The binder covered an exposed β-sheet face of holo-[acyl-carrier-protein] synthase. Valines, an isoleucine and a phenylalanine made much of this surface nonpolar, and charged side chains lay around its rim.

Target sequence: MIVAVGVDVVEMGRIRESLRRRGNRLAERILGAAEKKQYAARRDPVAFLAGRFAAKEAVAKALGTGIGKVGFQEIEIAGGRGAPEVRLSGKAAEVAGERGIVKWHLSLSHGRETAVAFVVAEGVGHREAD

Starting minibinder, 73 residues: EMRVTIQKPEPNMRITVISQTDDELKFEVIMPLRKDSGPFTGTMHMDFGDYEAEIKMVEEDGVVTLNITIRRK

Predicted structure:
């Protein structure tokens, strides 16, 4: 059953401005080690960062915490053969476990100057027959 | 019955539930943009297990609107 949904929209201009001010520190704040390898290979680093920022914000919203109680480093957006995969650690994983979340579905897309992330948290729901 | 909690939005984002039934959740997300980049529309589809989702995105007049439908197959 669906436990929660999360959505976030990030303007690429805000990422571009922050990247100009902070340089590599922005990527190090947002991305984990595996994600930094993907980032280094990208032609459009702003779109990549905007997408990851939006995805992690959306996951944190679905967890009910927002970024703060759970950190960016506790939410990894992993690559694979198919759709991007959400992997949690630390406090984020604890909160997901408390909520019975067992699976994540993530869609990332772009508008003209925006990145959009949509997530669905799927879990073991309460059913009367059980 | 589809029972989904939509989490609290960020201050500049508004979420409105349009309908919520046993088989469907439909809601709208509206966010103002700092900069109007001209009109854009796009539609995304997700298919996951017993569910499917459609996310329609419209950017115009300095606003992003997402119309999201999650439906049981």
């Amino acid at each position: 059953m669906i436990v929660a949904v999360g959505v976030d929209v990030v303007e690429m201009g805000r990422i571009r401005e922050s990247l100009r001010r902070r340089g590599n520190r922005l990527a190090e704040r947002i991305l984990g080690a595996a994600e930094k390898k993907q980032y280094a290979a990208r032609r459009d680093p702003v779109a990549f960062l905007a997408g990851r920022f939006a995805a992690k914000e959306a996951v944190a919203k679905a967890l009910g915490t927002g970024i703060g109680k759970v950190g960016f480093q506790e939410i990894e957006i992993a690559g694979g053969r198919g759709a991007p995969e959400v992997r949690l650690s630390g406090k984020a994983a604890e909160v997901a476990g408390e909520r019975g979340i067992v699976k994540w579905h993530l869609s990332l897309s772009h508008g003209r100057e925006t990145a959009v992330a949509f997530v669905v948290a799927e879990g073991v729901g309460h059913r009367e027959a059980d | 019955e589809m029972r989904v909690t939509i989490q609290k939005p960020e201050p500049n984002m508004r979420i409105t539930v349009i309908s919520q039934t046993d088989d469907e959740l439909k809601f709208e997300v509206i966010m103002p943009l700092r900069k109007d980049s001209g009109p854009f529309t796009g539609t995304m589809h997700m298919d996951f297990g017993d569910y499917e989702a459609e996310i329609k995105m419209v950017e115009e007049d300095g606003v992003v609107t997402l119309n999201i439908t999650i439906r049981r197959k």

Every structure and binding effect described here was computed, not measured. Each design was made from, and compared with, the best so far, called the reference. Substitutions were always in the binder.

## Design 1: F40Y

Binder F40, in strand 3, rested on target G111. With tyrosine there, the design ranked about level with the starting sequence, which remained the reference. Y40 kept that contact and hydrogen-bonded to the backbone of target H110, perhaps merely replacing a bond to water.

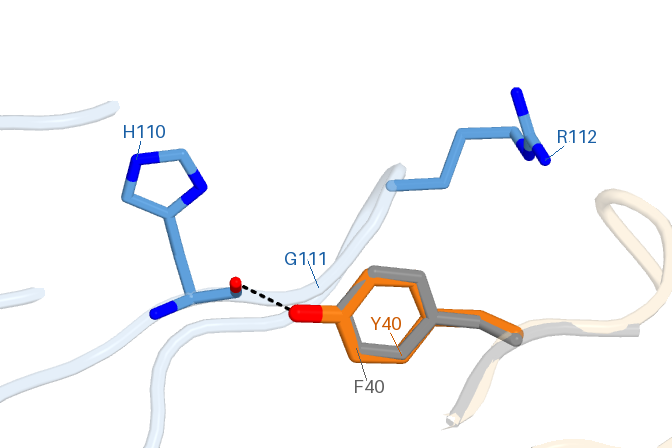
F40Y beside target H110, G111 and R112, with the old side chain gray, the new one orange and target residues blue. The close-ups each come from a single predicted structure, whose polar contacts are dashed; the text follows the consensus of the predictions, so the two can differ.

## Design 2: I6F/E10L/M46N/Y51W

Binder I6 grazed target V5, E10 paired with target K61, M46 lay across target H105, L106, S107 and F118, and Y51 met target I2. The calculation strongly disfavored the combination and gave no reliable pose. Losing a salt bridge or making position 46 polar could have contributed.

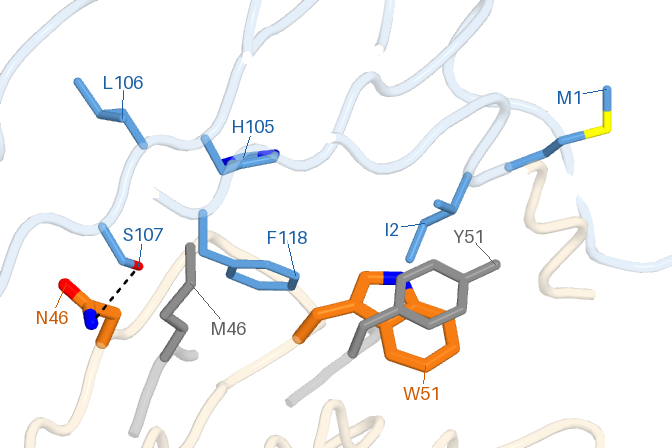
M46N and Y51W near target I2, H105 and F118.

## Design 3: I6L/S37L/V64K/L66M

Binder I6 skirted target V5 and S37 contacted target R112 and E113, while V64 and L66, in strand 5, covered target V9 and V116. This design scored far below the reference and could not be placed with confidence. Lysine at a nonpolar contact was one possible cause.

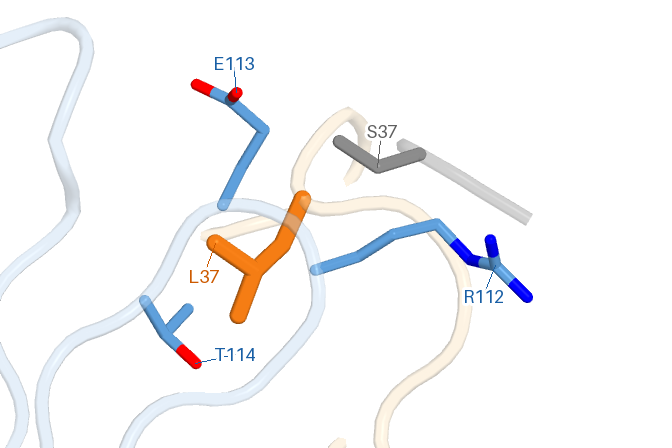
S37L, overlaid on the reference pose, near target R112, E113 and T114.

## Design 4: V4I/K35H/E59Q/I68W

Binder V4 touched target I2, A4 and V5, K35 grazed target E11, E59 hydrogen-bonded to target R112 and T114, and I68 met target F118. The result was a much poorer predicted binder, with no dependable pose. Tryptophan may have crowded the sheet, though its effect was not isolated.

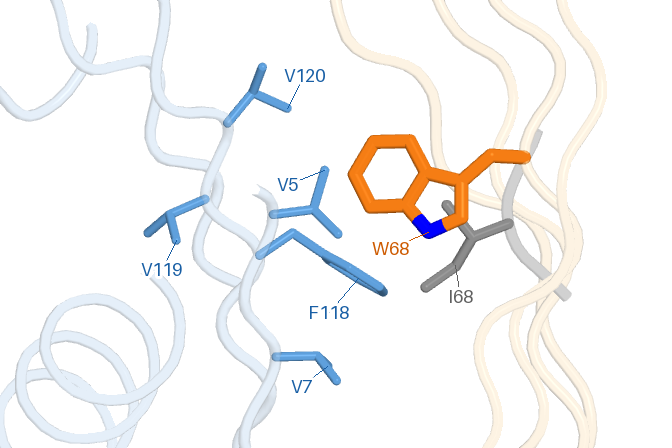
I68W near target V5, V7 and F118.

## Design 5: M2R

Binder M2, in the N-terminal loop, had no lasting contact with the target. The arginine variant ranked higher and became the reference. R2 lay against target M1 and R127 and hydrogen-bonded to the backbone of target H126, while binder Q7 gained a bond to the backbone of target V7. Better anchoring of the loop probably outweighed the like charge of target R127.

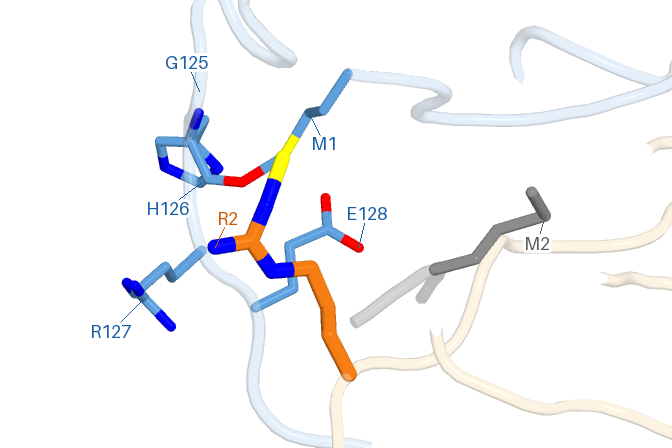
M2R near target M1, H126 and R127, with the old binder overlaid on the new pose.

## Design 6: R34S

Binder loop residue R34 touched target E11 and R14 and formed a salt bridge with target E17. Serine scored about the same and was not kept. It preserved a backbone hydrogen bond to target E11 and added one from its side chain. That bond, with relief from repulsion by target R14, may have offset the lost bridge.

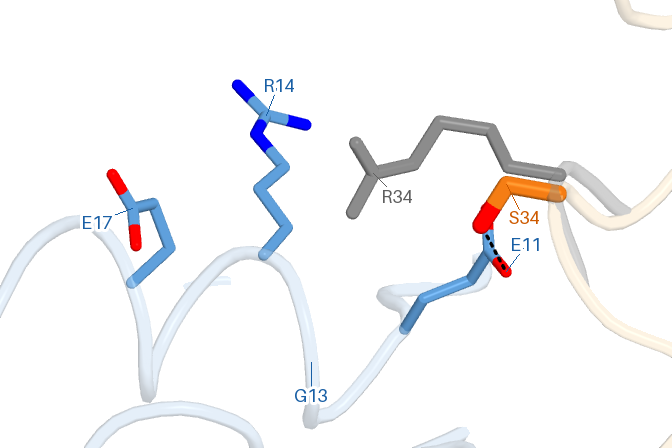
R34S near target E11, R14 and E17.

## Design 7: R2E/K8R/S37T/E59R

Binder R2 engaged target M1, H126 and R127, K8 had no stable partner, S37 met target R112 and E113, and E59 bonded to target T114. The design ranked far lower, and its placement was uncertain. Either charge reversal, or branching at position 37, might have been responsible.

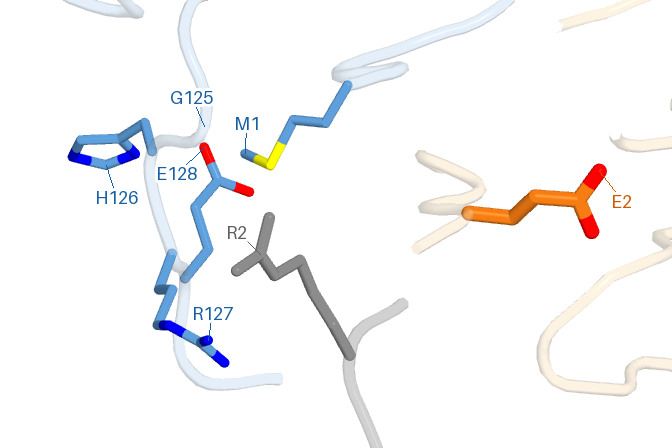
R2E, overlaid on the reference pose, near target M1, R127 and E128.

## Design 8: V64R

Binder V64 sat against target V9. Arginine was heavily disfavored by the calculation. It kept that contact and formed a salt bridge with target E11, but binder I6, Q7 and M31 lost their packing against target V5, G6 and V9, respectively. The long side chain apparently disturbed the surrounding fit more than an ion pair could repay.

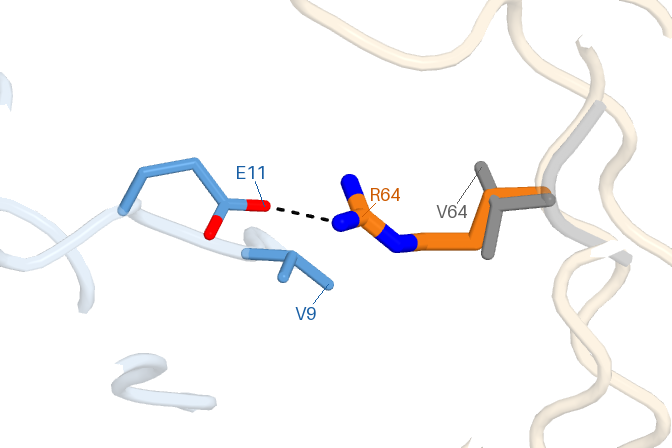
V64R near target V9 and E11, with the old binder overlaid on the new pose.

## Design 9: T5E/M31R/F48L/Y51R

Binder T5 paired its backbone with target V3 and V5 and hydrogen-bonded to target R99. Binder M31 covered target V9, F48 and Y51 shared target I2, and F48 also reached target H105 and V120. This design was a better predicted binder, and all four substitutions were carried forward.

Binder E5 kept the backbone pairing and formed a salt bridge with target R99. Binder R31 still covered target V9, bonded to its backbone and paired with target E11. Binder L48 retained target H105 and V120, while R51 only brushed target I2. Complementary charges at the rim plausibly helped, but no substitution was tested alone.

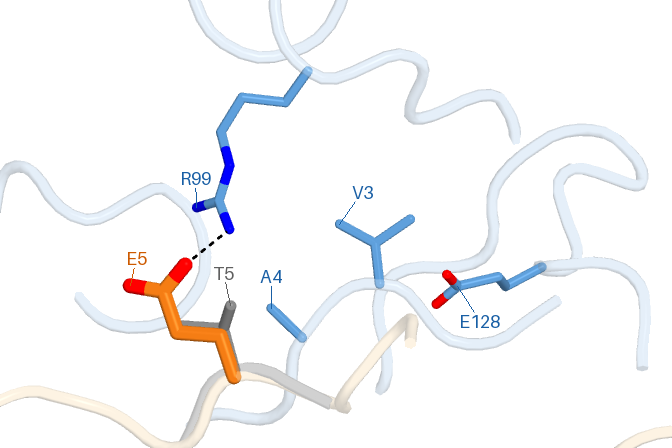
T5E near target V3, A4 and R99.

## Design 10: F27D

Binder F27, in strand 2, lay on target V5. Aspartate scored far below the new reference, with no trustworthy pose. The likely reason was that a carboxylate is costly to strip of water and cannot replace a ring's nonpolar packing.

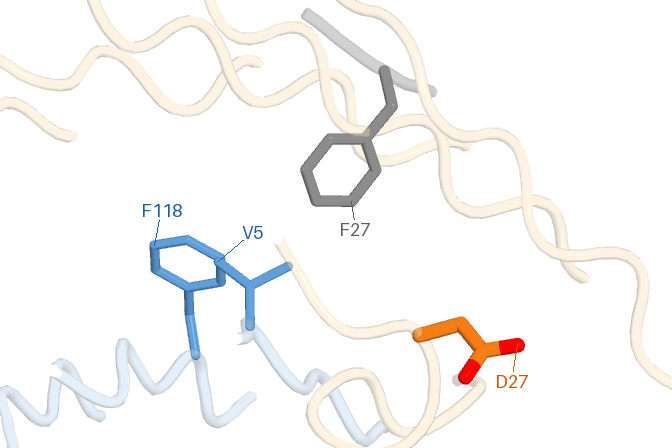
F27D, overlaid on the reference pose, near target V5 and F118.

## Design 11: E1K/R2L/R31N/L66A

Binder E1 grazed target E128, R2 met target M1, R31 held target V9 and E11, and L66 covered target V116. The design ranked much lower and adopted a different pose. Binder K1 and L2 had no steady partners, N31 contacted target V7 and K61, and A66 scarcely reached target F118. Removing several anchors together probably let the binder shift.

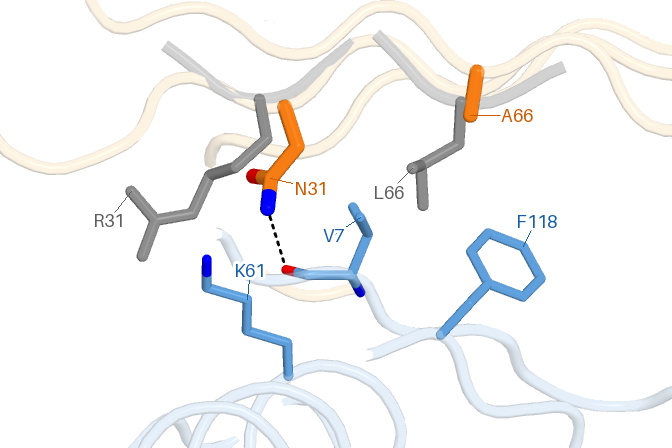
R31N and L66A near target V7, K61 and F118, with the old binder overlaid on the new pose.

## Design 12: E5L/M46K/I55V/L66A

Binder E5 paired with target R99, M46 spanned the patch around target H105, F118 and V120, I55 touched target F118, and L66 met target V116. This was a far poorer predicted binder. Its L5 kept the backbone pairing without the salt bridge, and V55 still reached target F118, but K46 retained only target H105 and L106, and A66 lost contact. Thinner nonpolar coverage likely contributed.

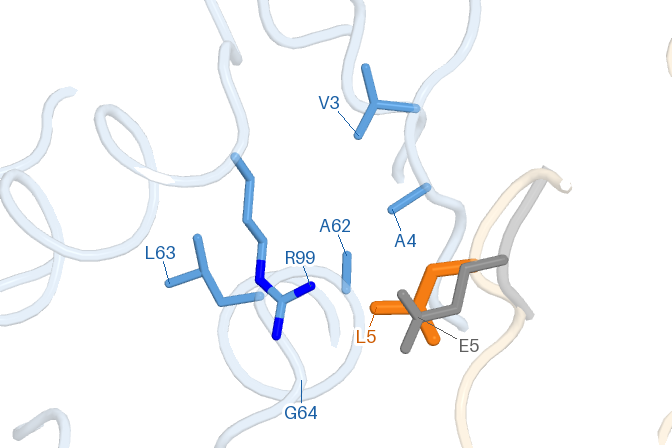
E5L near target V3, A4 and R99.

## Design 13: M13A

Binder M13 reached from a loop to target V9. Alanine ranked lower. It made no persistent contact, suggesting that methionine's length supplied useful packing that small gains elsewhere did not replace.

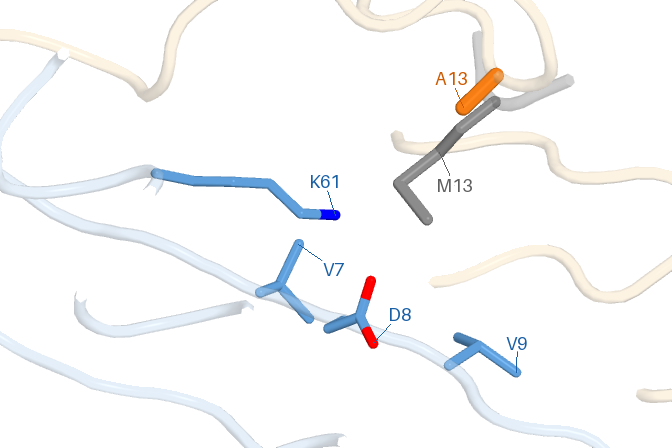
M13A near target V7, D8 and V9.

## Design 14: E1D/S37Q/L48Y/A53G

Binder E1 and A53 lightly touched target E128 and F118, respectively, S37 met target E113, and L48 lay on target H105 and V120. The calculation strongly disfavored this set. Binder D1 reached target M1 and Y48 kept both partners, but Q37 made only glancing contact, G53 had no steady contact, and M46 lost target L106 and V120. Added bulk at 37 or 48, or a flexible glycine in strand 4, may have spoiled the fit.

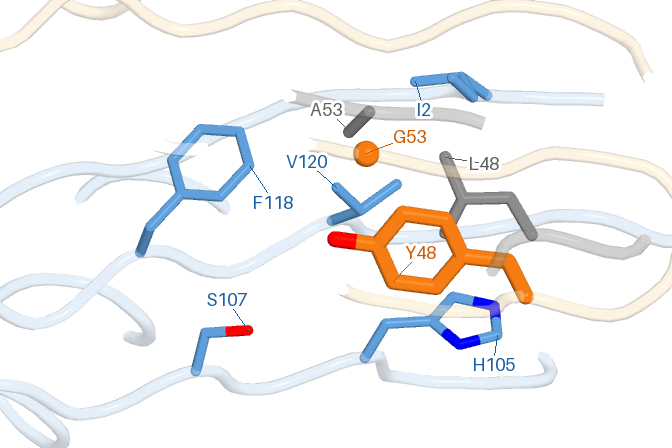
L48Y and A53G near target H105, F118 and V120.

## Design 15: L33F/F40Y/D47L/I55T

Binder L33 touched target E11 and T114, F40 met target G111, D47 grazed target H105, and I55 rested on target F118. The ranking hardly moved, and the reference stood. Binder F33 added target E113, Y40 bonded to the backbone of target H110, L47 stayed peripheral, and T55 drew back from target F118. Gains and losses may have cancelled.

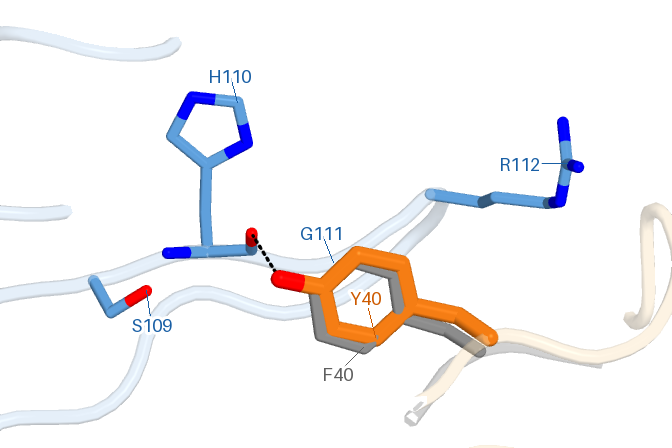
F40Y near target S109, H110 and G111.

## Design 16: V64T

Binder V64 contacted target V9. Threonine scored on a par with it and was not adopted. The contact survived, and comparison with arginine suggested that a compact, valine-like shape mattered more here than strict hydrophobicity.

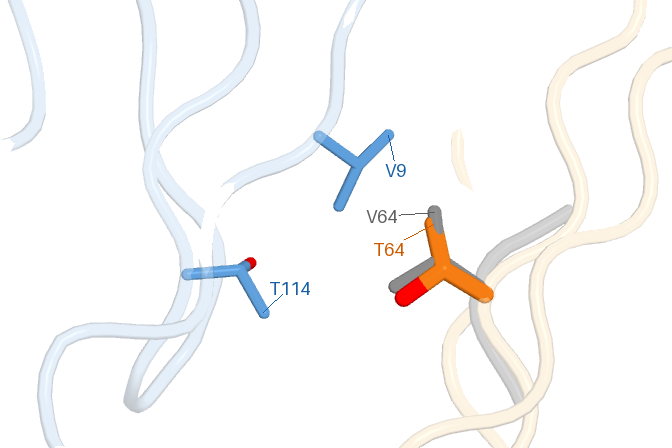
V64T near target V9 and T114.

## Design 17: K35Q

Binder K35, in a loop, only skimmed target E11. The calculation had no clear preference, so lysine stayed. Glutamine was equally peripheral, which probably explained the tolerance, although binder R34 lost its salt bridge with target E17.

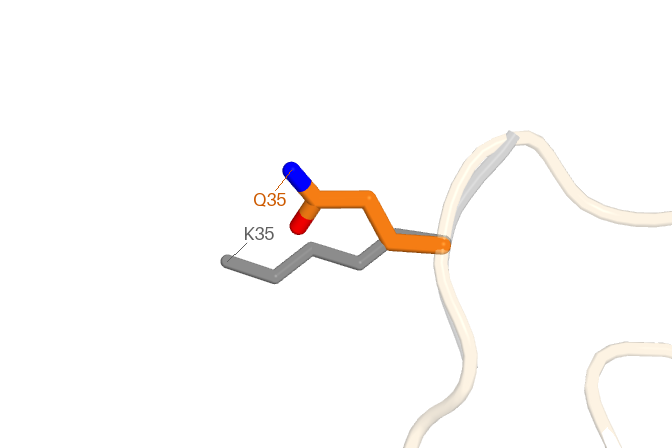
K35Q, with no target residue close enough to be drawn.

## Design 18: S37E

Binder loop residue S37 sat against target E113. Glutamate ranked far lower and yielded no convincing pose. Charge repulsion was plausible, but size may also have mattered, since leucine, threonine and glutamine here had each appeared in strongly disfavored combinations.

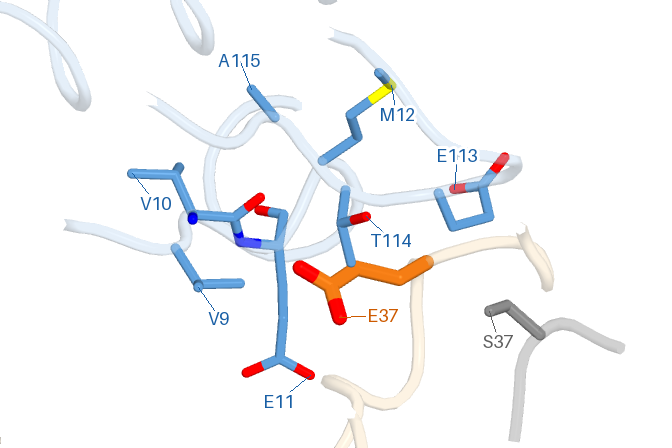
S37E, overlaid on the reference pose, near target E11, E113 and T114.

## Design 19: Q7L

Binder Q7, in the N-terminal loop, hydrogen-bonded to the backbone of target V7 and touched target V7 and K61. Leucine scored below the reference. It retained only target K61, and binder E5 and I6 lost packing against target A4 and V5. The glutamine amide had probably helped pin this segment to the sheet.

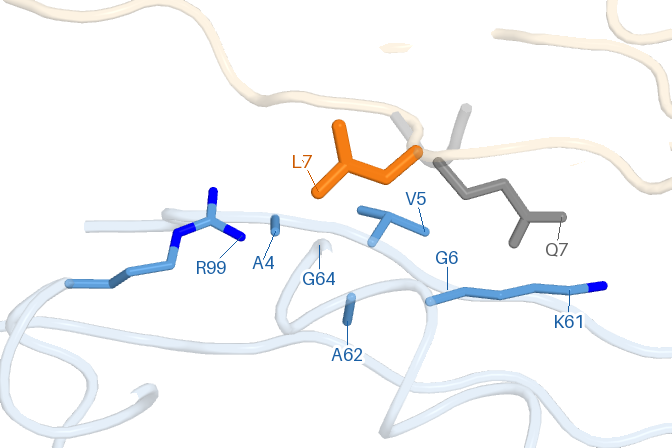
Q7L near target A4, V5 and K61.

## The final design and its lessons

Design 9 was the best overall. Carrying M2R/T5E/M31R/F48L/Y51R, it was a far better predicted binder than the start, with a confidently modelled interface.

Final sequence: ERRVEIQKPEPNMRITVISQTDDELKFEVIRPLRKDSGPFTGTMHMDLGDREAEIKMVEEDGVVTLNITIRRK

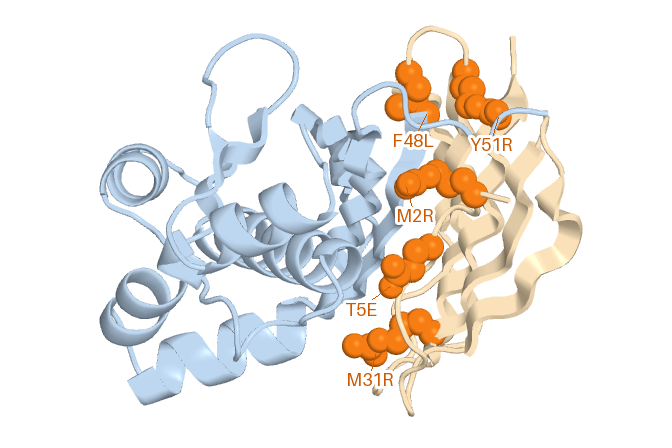
The final complex, with the target pale blue, the binder pale orange and side chains that differ from the start as orange spheres.

The predictions favored nonpolar cover over the target's sheet: binder F27 on target V5, M13 on target V9, and compact valine or threonine at position 64. Binder M46, L48, L66 and I68 covered target V116, F118 and V120, though they were varied only in combinations.

Around that core, the favored binder had arginine at 2, backbone pairing at 5 and a hydrogen-bonding glutamine at 7. Its E5 and R31, introduced within a larger set, complemented target R99 and E11. Binder positions 34, 35 and 40 tolerated serine, glutamine and tyrosine, respectively. The predictions argued against aspartate at 27, truncation at 13, a long charged residue at 64, and enlarging serine 37, particularly to an acid beside target E113.